Client: The target is a DUF5615 domain-containing protein from Candidatus Curtissbacteria: MLVPKAISDEQVALISKKDKRILITKDEDFTEYSQDAIFGVIWLRIPQSDLKVLLSSFEKLLSAGESFSNKLVILKSNTWDILELGSWE

The starting nanobody, numbered sequentially along its chain, is: QVQLVESGGGLVRTGGSLRLSCAASGSFSSIALVKWYRQAPGLQREWIATIFYNGVTVYASSVEGRFTGSRENEETVYLYLNNLEPEDTAVYYCEVRVPGSRPRYWGQGTQVTVSS

Consultant: Every structure and effect described here is a computational prediction, not a measurement.

Client: Round 1 is P99A in the binder's CDR3, where the proline rests against target Trp88. What happens?

Consultant: Predicted affinity is about the same, so the starting design remains the current lead. Ala99 makes no lasting contact, which suggests the proline's packing is dispensable.

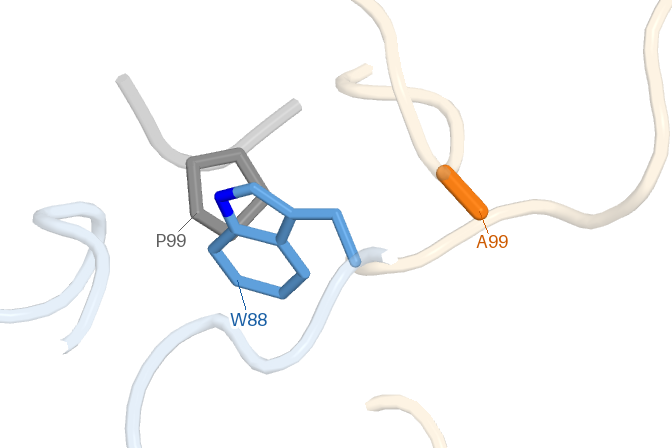
P99A beside target Trp88, with the old binder laid onto the new pose; the old side chain is gray, the new one orange and the target blue. Here and below, any dashes link polar atoms that lie close in one sampled model; a bond that most other predictions lack is treated as absent in the text.

Client: Round 2 pairs F28N with T50S. Binder Phe28 has no stable contact, and Thr50 grazes target Glu28.

Consultant: The variant ranks about level and is not kept. Asn28 also stays off the target, while Ser50 brushes target Trp43. Neither original side chain seems essential.

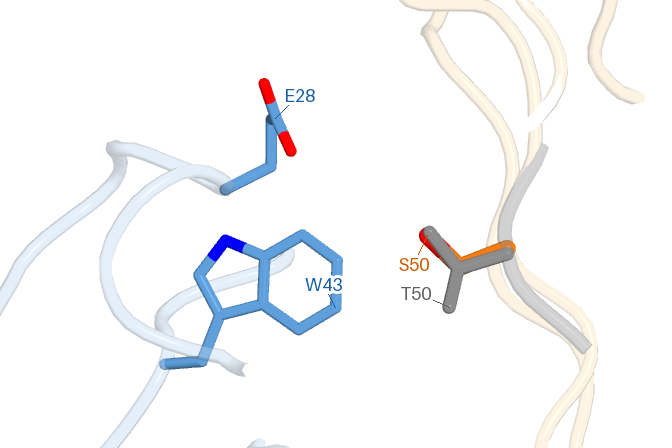
T50S with target Glu28 and Trp43.

Client: Round 3 is V58L. This CDR2 valine sits against target Trp43, Arg45 and Ile74.

Consultant: That is expected to hurt, and no reliable binding pose emerges. Leucine is also hydrophobic but longer and differently branched, so shape probably matters here.

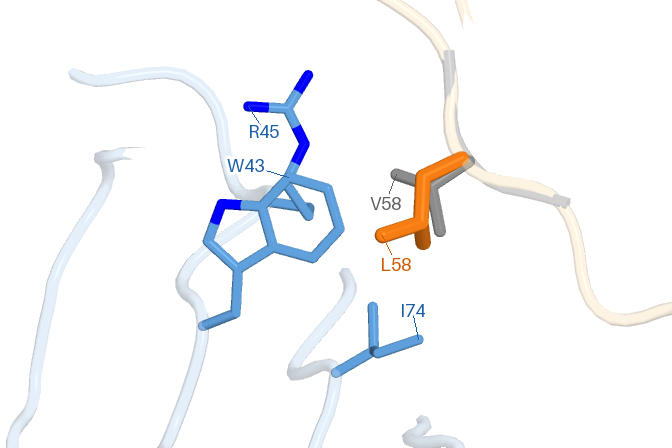
V58L laid onto the earlier pose, with target Trp43, Arg45 and Ile74.

Client: Round 4 combines L33A, F52H and Y53K. Binder Leu33 touches target Glu32, Phe52 lies against target Thr31, Trp43, Leu72, Ile74 and Leu83, and Tyr53 skims target Glu84.

Consultant: This is a far poorer predicted binder, with uncertain placement. A polar histidine may suit that largely hydrophobic patch badly, though any of the three mutations could contribute.

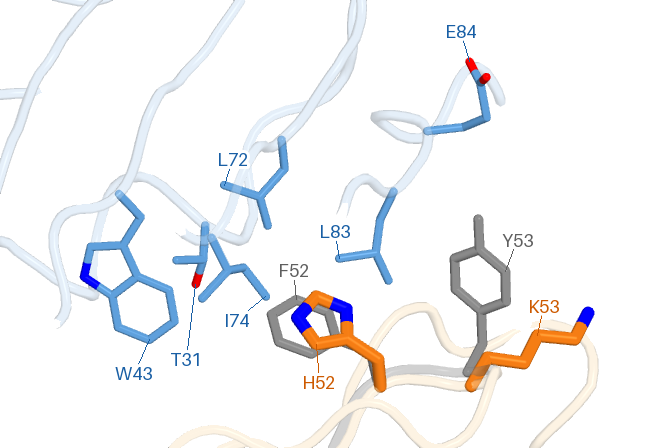
F52H and Y53K laid onto the earlier pose, with target Thr31, Trp43, Leu72, Ile74, Leu83 and Glu84.

Client: Round 5 puts F52Y on that patch and adds R97Y. Binder Arg97 forms a salt bridge with target Glu32.

Consultant: Predicted affinity is much lower, and the pose is unresolved. Burying a hydroxyl could be costly, as could removing a positive charge beside the glutamate.

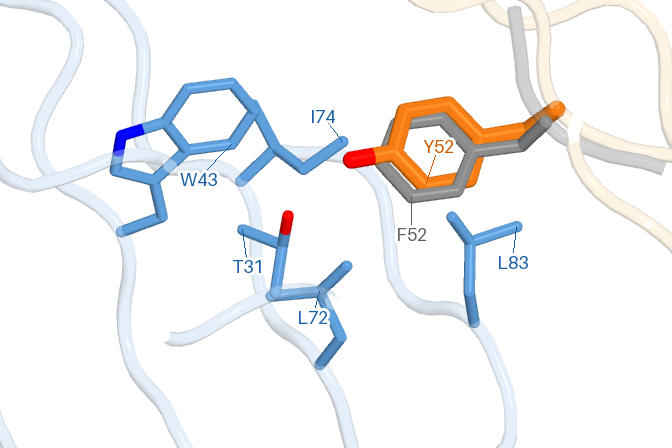
F52Y with target Thr31, Trp43, Leu72, Ile74 and Leu83.

Client: Round 6 joins V58L with P99Y, changing the valine on target Trp43, Arg45 and Ile74 and the proline on target Trp88.

Consultant: It ranks lower, without a dependable pose. V58L ranks lower by itself too, and the tyrosine does not rescue it.

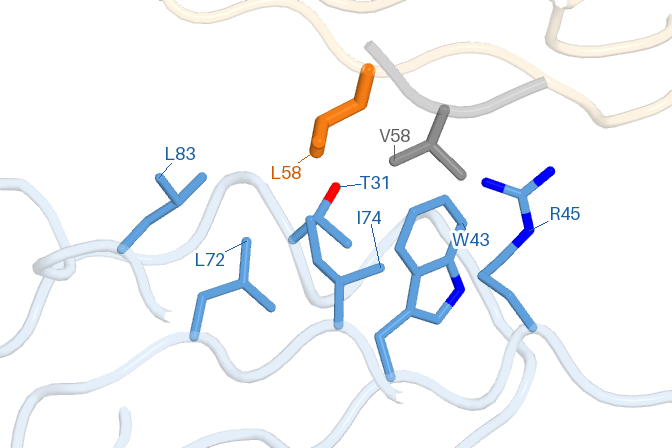
V58L with target Thr31, Trp43, Arg45, Leu72, Ile74 and Leu83.

Client: Round 7 is V58T at that same valine, plus L33I at the leucine touching target Glu32.

Consultant: By the model, this is less likely to bind, and its contacts are uncertain. Threonine keeps valine's shape but adds polarity, which may weaken packing. The isoleucine could also be responsible.

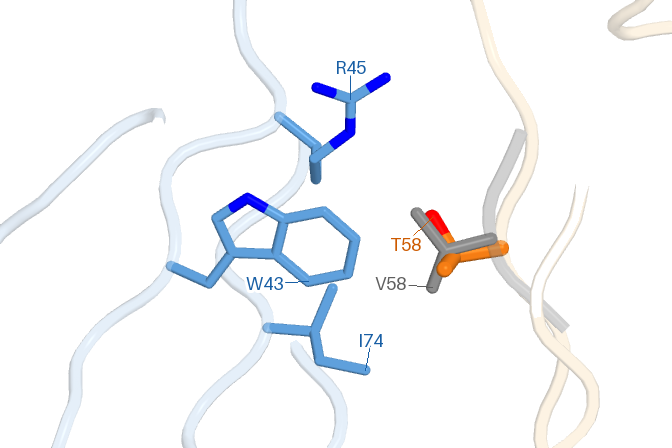
V58T with target Trp43, Arg45 and Ile74.

Client: What about round 8, P103G? That CDR3 proline has no persistent target contact.

Consultant: Predicted affinity hardly moves, and the mutation is left behind. Gly103 makes no contact either, so the loop seems to tolerate extra flexibility there.

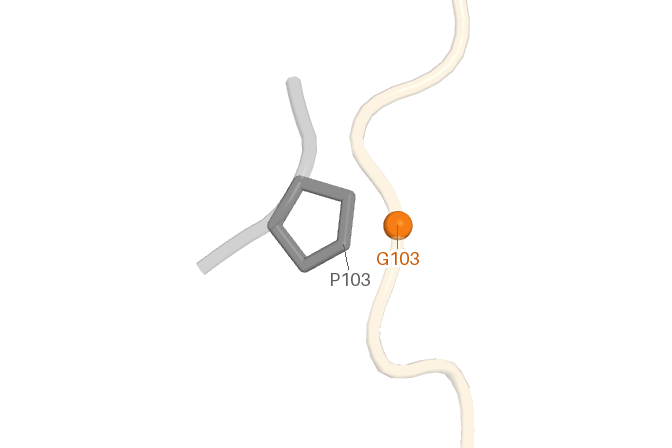
P103G, with no target residue close enough to draw.

Client: Round 9 is G100N, at a CDR3 glycine that grazes target Glu89.

Consultant: It ranks about the same and is not retained. Asn100 brushes target Ser87 and Trp88, and binder Arg97 settles against that tryptophan, apparently for little net gain.

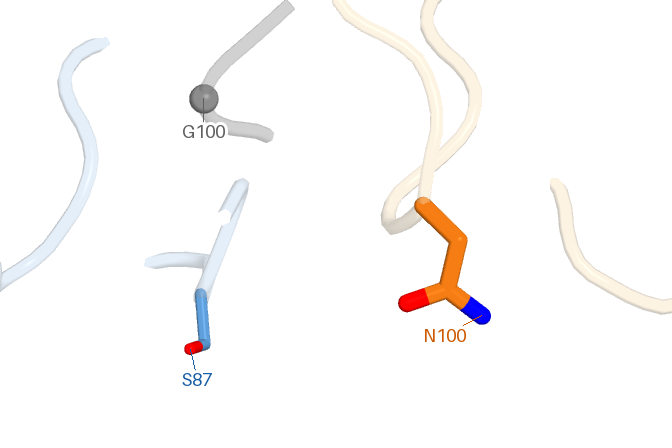
G100N near target Ser87, with the old binder laid onto the new pose.

Client: Round 10 brings F52L and V56P. Binder Phe52 covers the hydrophobic patch around target Trp43, and Val56 leans on target Asp81.

Consultant: The pair is expected to hurt greatly, leaving no trustworthy pose. Leucine may cover the patch less fully than an aromatic ring, and proline may distort the CDR2 backbone.

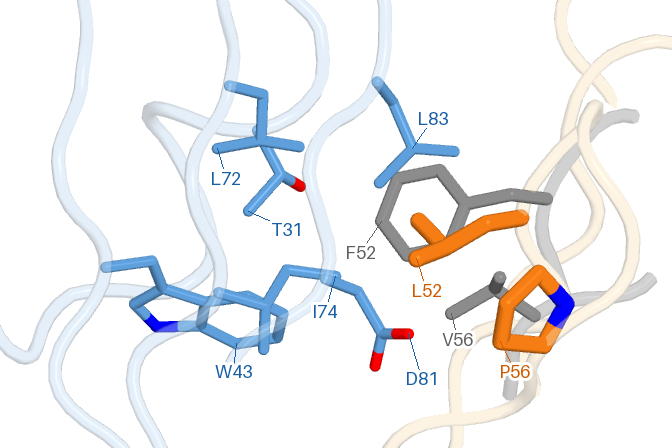
F52L and V56P laid onto the earlier pose, with target Thr31, Trp43, Leu72, Ile74, Asp81 and Leu83.

Client: Round 11 is Y53N, where the binder's tyrosine just reaches target Glu84.

Consultant: It is a comparable predicted binder, so the current lead stands. Asn53 loses that light contact, which probably contributes little in this design.

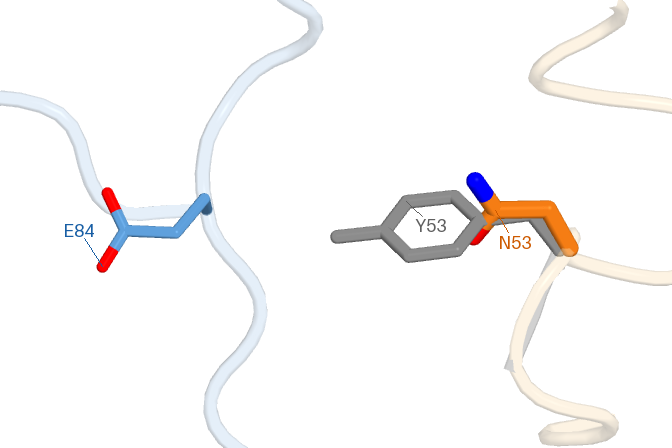
Y53N with target Glu84.

Client: Round 12 has K35R and V56E. Binder Lys35 forms salt bridges with target Glu28 and Glu32, and Val56 touches target Asp81.

Consultant: The variant ranks far lower and cannot be placed reliably. Arginine keeps the charge but may fit poorly, while Glu56 may repel target Asp81. The two effects cannot be separated.

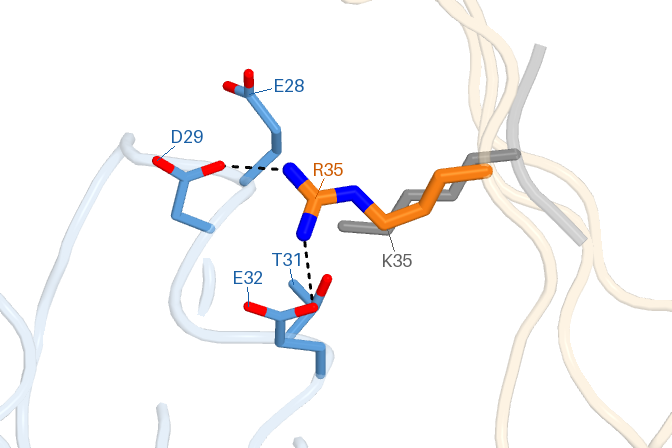
K35R with target Glu28, Asp29, Thr31 and Glu32.

Client: Round 13 combines A32M, V34A and T50S. Binder Ala32 touches target Trp88, Val34 has no stable contact, and Thr50 grazes target Glu28.

Consultant: Predicted affinity is higher, and this becomes the current lead. Met32 lies against target Trp88, while Ala34 and Ser50 make no lasting contact. Binder Arg97 gains packing against Trp88 and a hydrogen bond to the target's Glu32 backbone. The longer methionine plausibly covers the tryptophan better, although this round does not isolate it.

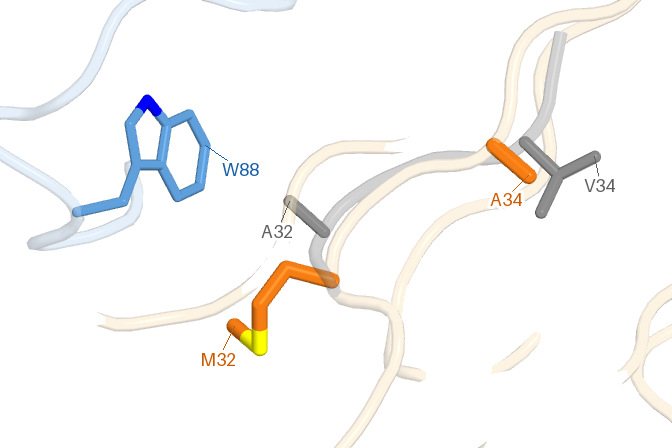
A32M and V34A with target Trp88.

Client: Round 14 is Y53H, V58W and E95Y. Binder Tyr53 now rests on target Leu83 and hydrogen-bonds to the Glu84 backbone. Val58 still meets target Trp43, Arg45 and Ile74, and binder Glu95 lies near the like-charged target Glu32.

Consultant: This is far less likely to bind, by the model, and has no settled pose. Tryptophan is probably too bulky for position 58, though the other mutations may share the blame.

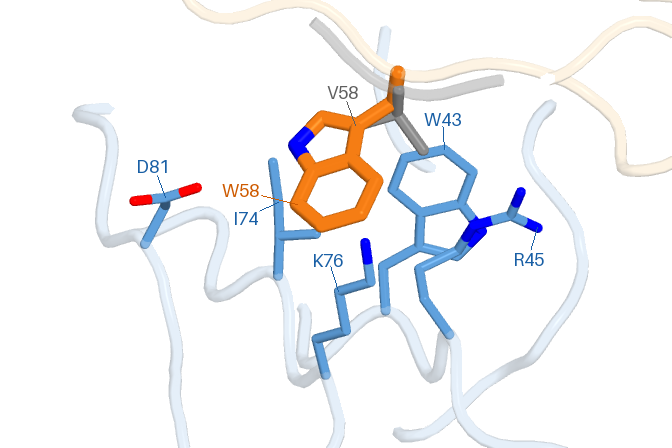
V58W with target Trp43, Arg45, Ile74, Lys76 and Asp81.

Client: Round 15 pairs S30R, at a CDR1 serine with no regular contact, with E95N, at that glutamate near target Glu32.

Consultant: Together they are expected to help, and both enter the current lead. Arg30 stays off the target, and Asn95 lightly touches Glu32. New hydrogen bonds link binder Lys35 to the target's Glu28 backbone, binder Tyr37 to Glu28, and the backbones of binder Gly100 and target Trp88. Relief of charge repulsion is a likely reason, and both mutations make the binder more positive toward an acidic site.

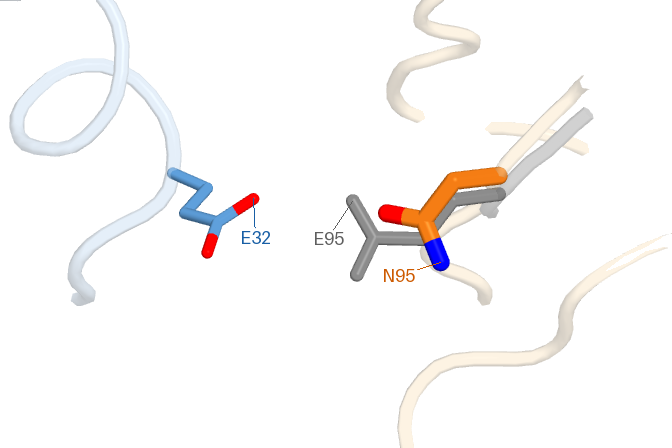
E95N with target Glu32.

Client: Round 16 is M32A, returning the methionine on target Trp88 to alanine.

Consultant: It ranks lower, so Met32 stays. Ala32 still touches Trp88, but other contacts shift: binder Lys35 trades its hydrogen bond to the target's Glu28 backbone for one to Thr31, and binder Asn54 leaves target Leu83. This single mutation supports a role for methionine, probably through fuller packing.

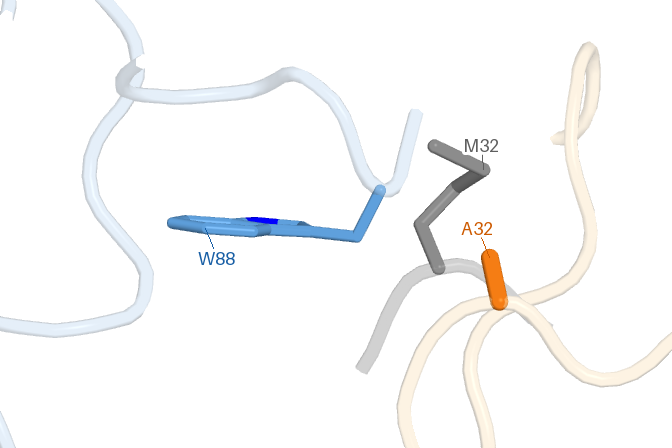
M32A with target Trp88.

Client: Round 17 is S50Q with S101A. Binder Ser50 skims target Trp43, and Ser101 skims target Trp88 and Glu89.

Consultant: The result is a poorer predicted binder. Gln50 hydrogen-bonds to target Thr31 and presses on Trp43, while Ala101 loses contact. Despite some gains elsewhere, target Glu28 loses its salt bridge to binder Lys35 and its hydrogen bond to Tyr37. Glutamine may crowd a network worth more than the contacts it adds.

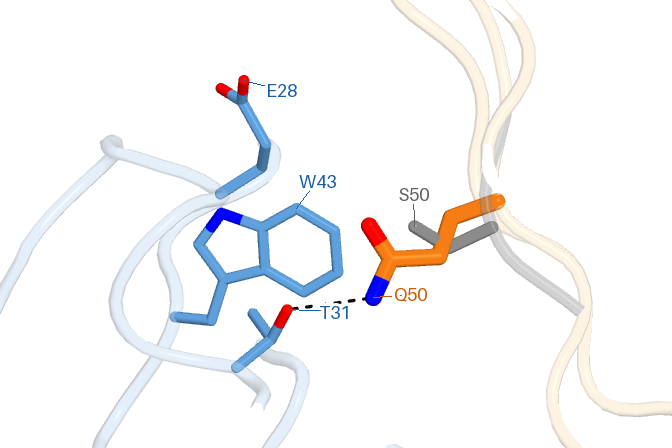
S50Q with target Glu28, Thr31 and Trp43.

Client: Round 18 combines Y53F, V58M and R104Y. Binder Tyr53 contacts target Leu83 and Glu84, Val58 meets target Trp43, Arg45 and Ile74, and Arg104 lies against target Glu32 in a salt bridge.

Consultant: Predicted affinity is far lower, and the placement is unclear. Losing a hydroxyl, lengthening residue 58 and removing a salt bridge could each contribute.

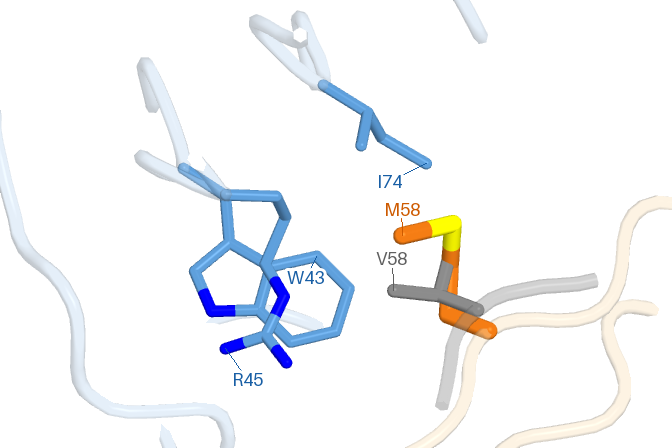
V58M with target Trp43, Arg45 and Ile74.

Client: Round 19 is V98L, at a CDR3 valine that only brushes target Trp88.

Consultant: It ranks higher and becomes the current lead. Leu98 still only brushes Trp88, so its own contacts do not explain the gain. Binder Tyr53 now reaches that tryptophan, and Gly100 moves its backbone hydrogen bond from target Trp88 to Ser87, suggesting that the loops settle differently.

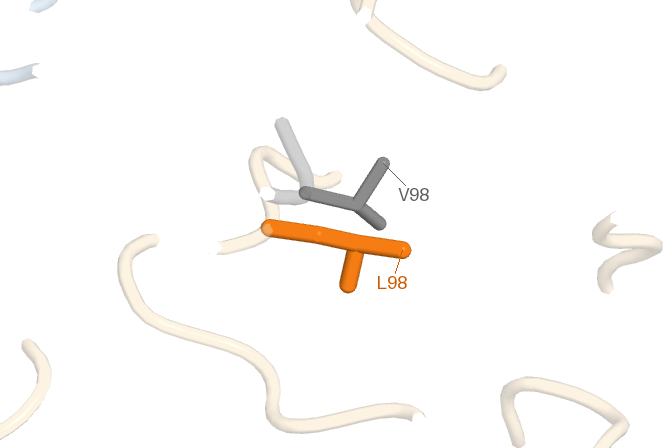
V98L, with no target residue close enough to draw.

Client: Which design is best overall?

Consultant: The current lead, carrying S30R, A32M, V34A, T50S, E95N and V98L, is a far better predicted binder than the start, with a confidently modelled interface. Its sequence is: QVQLVESGGGLVRTGGSLRLSCAASGSFSRIMLAKWYRQAPGLQREWIASIFYNGVTVYASSVEGRFTGSRENEETVYLYLNNLEPEDTAVYYCNVRLPGSRPRYWGQGTQVTVSS

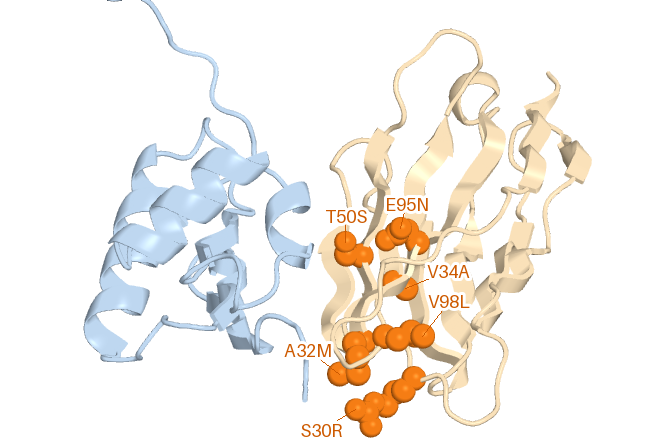
The final complex, with the target pale blue, the binder pale orange and the side chains that differ from the start as orange spheres.

Client: What does this target want from a binder?

Consultant: The predictions favor hydrophobic packing on the target's strands, with binder Phe52 against Trp43, Leu72, Ile74 and Leu83, and a compact Val58 beside it. Every variant changing either ranks lower, though only V58L appears alone. Binder Trp47, Val56 and Tyr59 complete that surface.

Target Glu28 and Glu32 favor positive charges and hydrogen-bond donors, supplied by binder Lys35, Tyr37, Arg97 and Arg104, with a neutral residue at 95 and a small one at 50. Around target Trp88, the predictions favor binder Met32 over alanine and Leu98 over valine, with Tyr53 adding packing.

They argue against polar replacements at binder position 52, larger or polar ones at 58, and acidic residues facing the target's acids. Even new contacts may not pay if they disturb the network around target Glu28.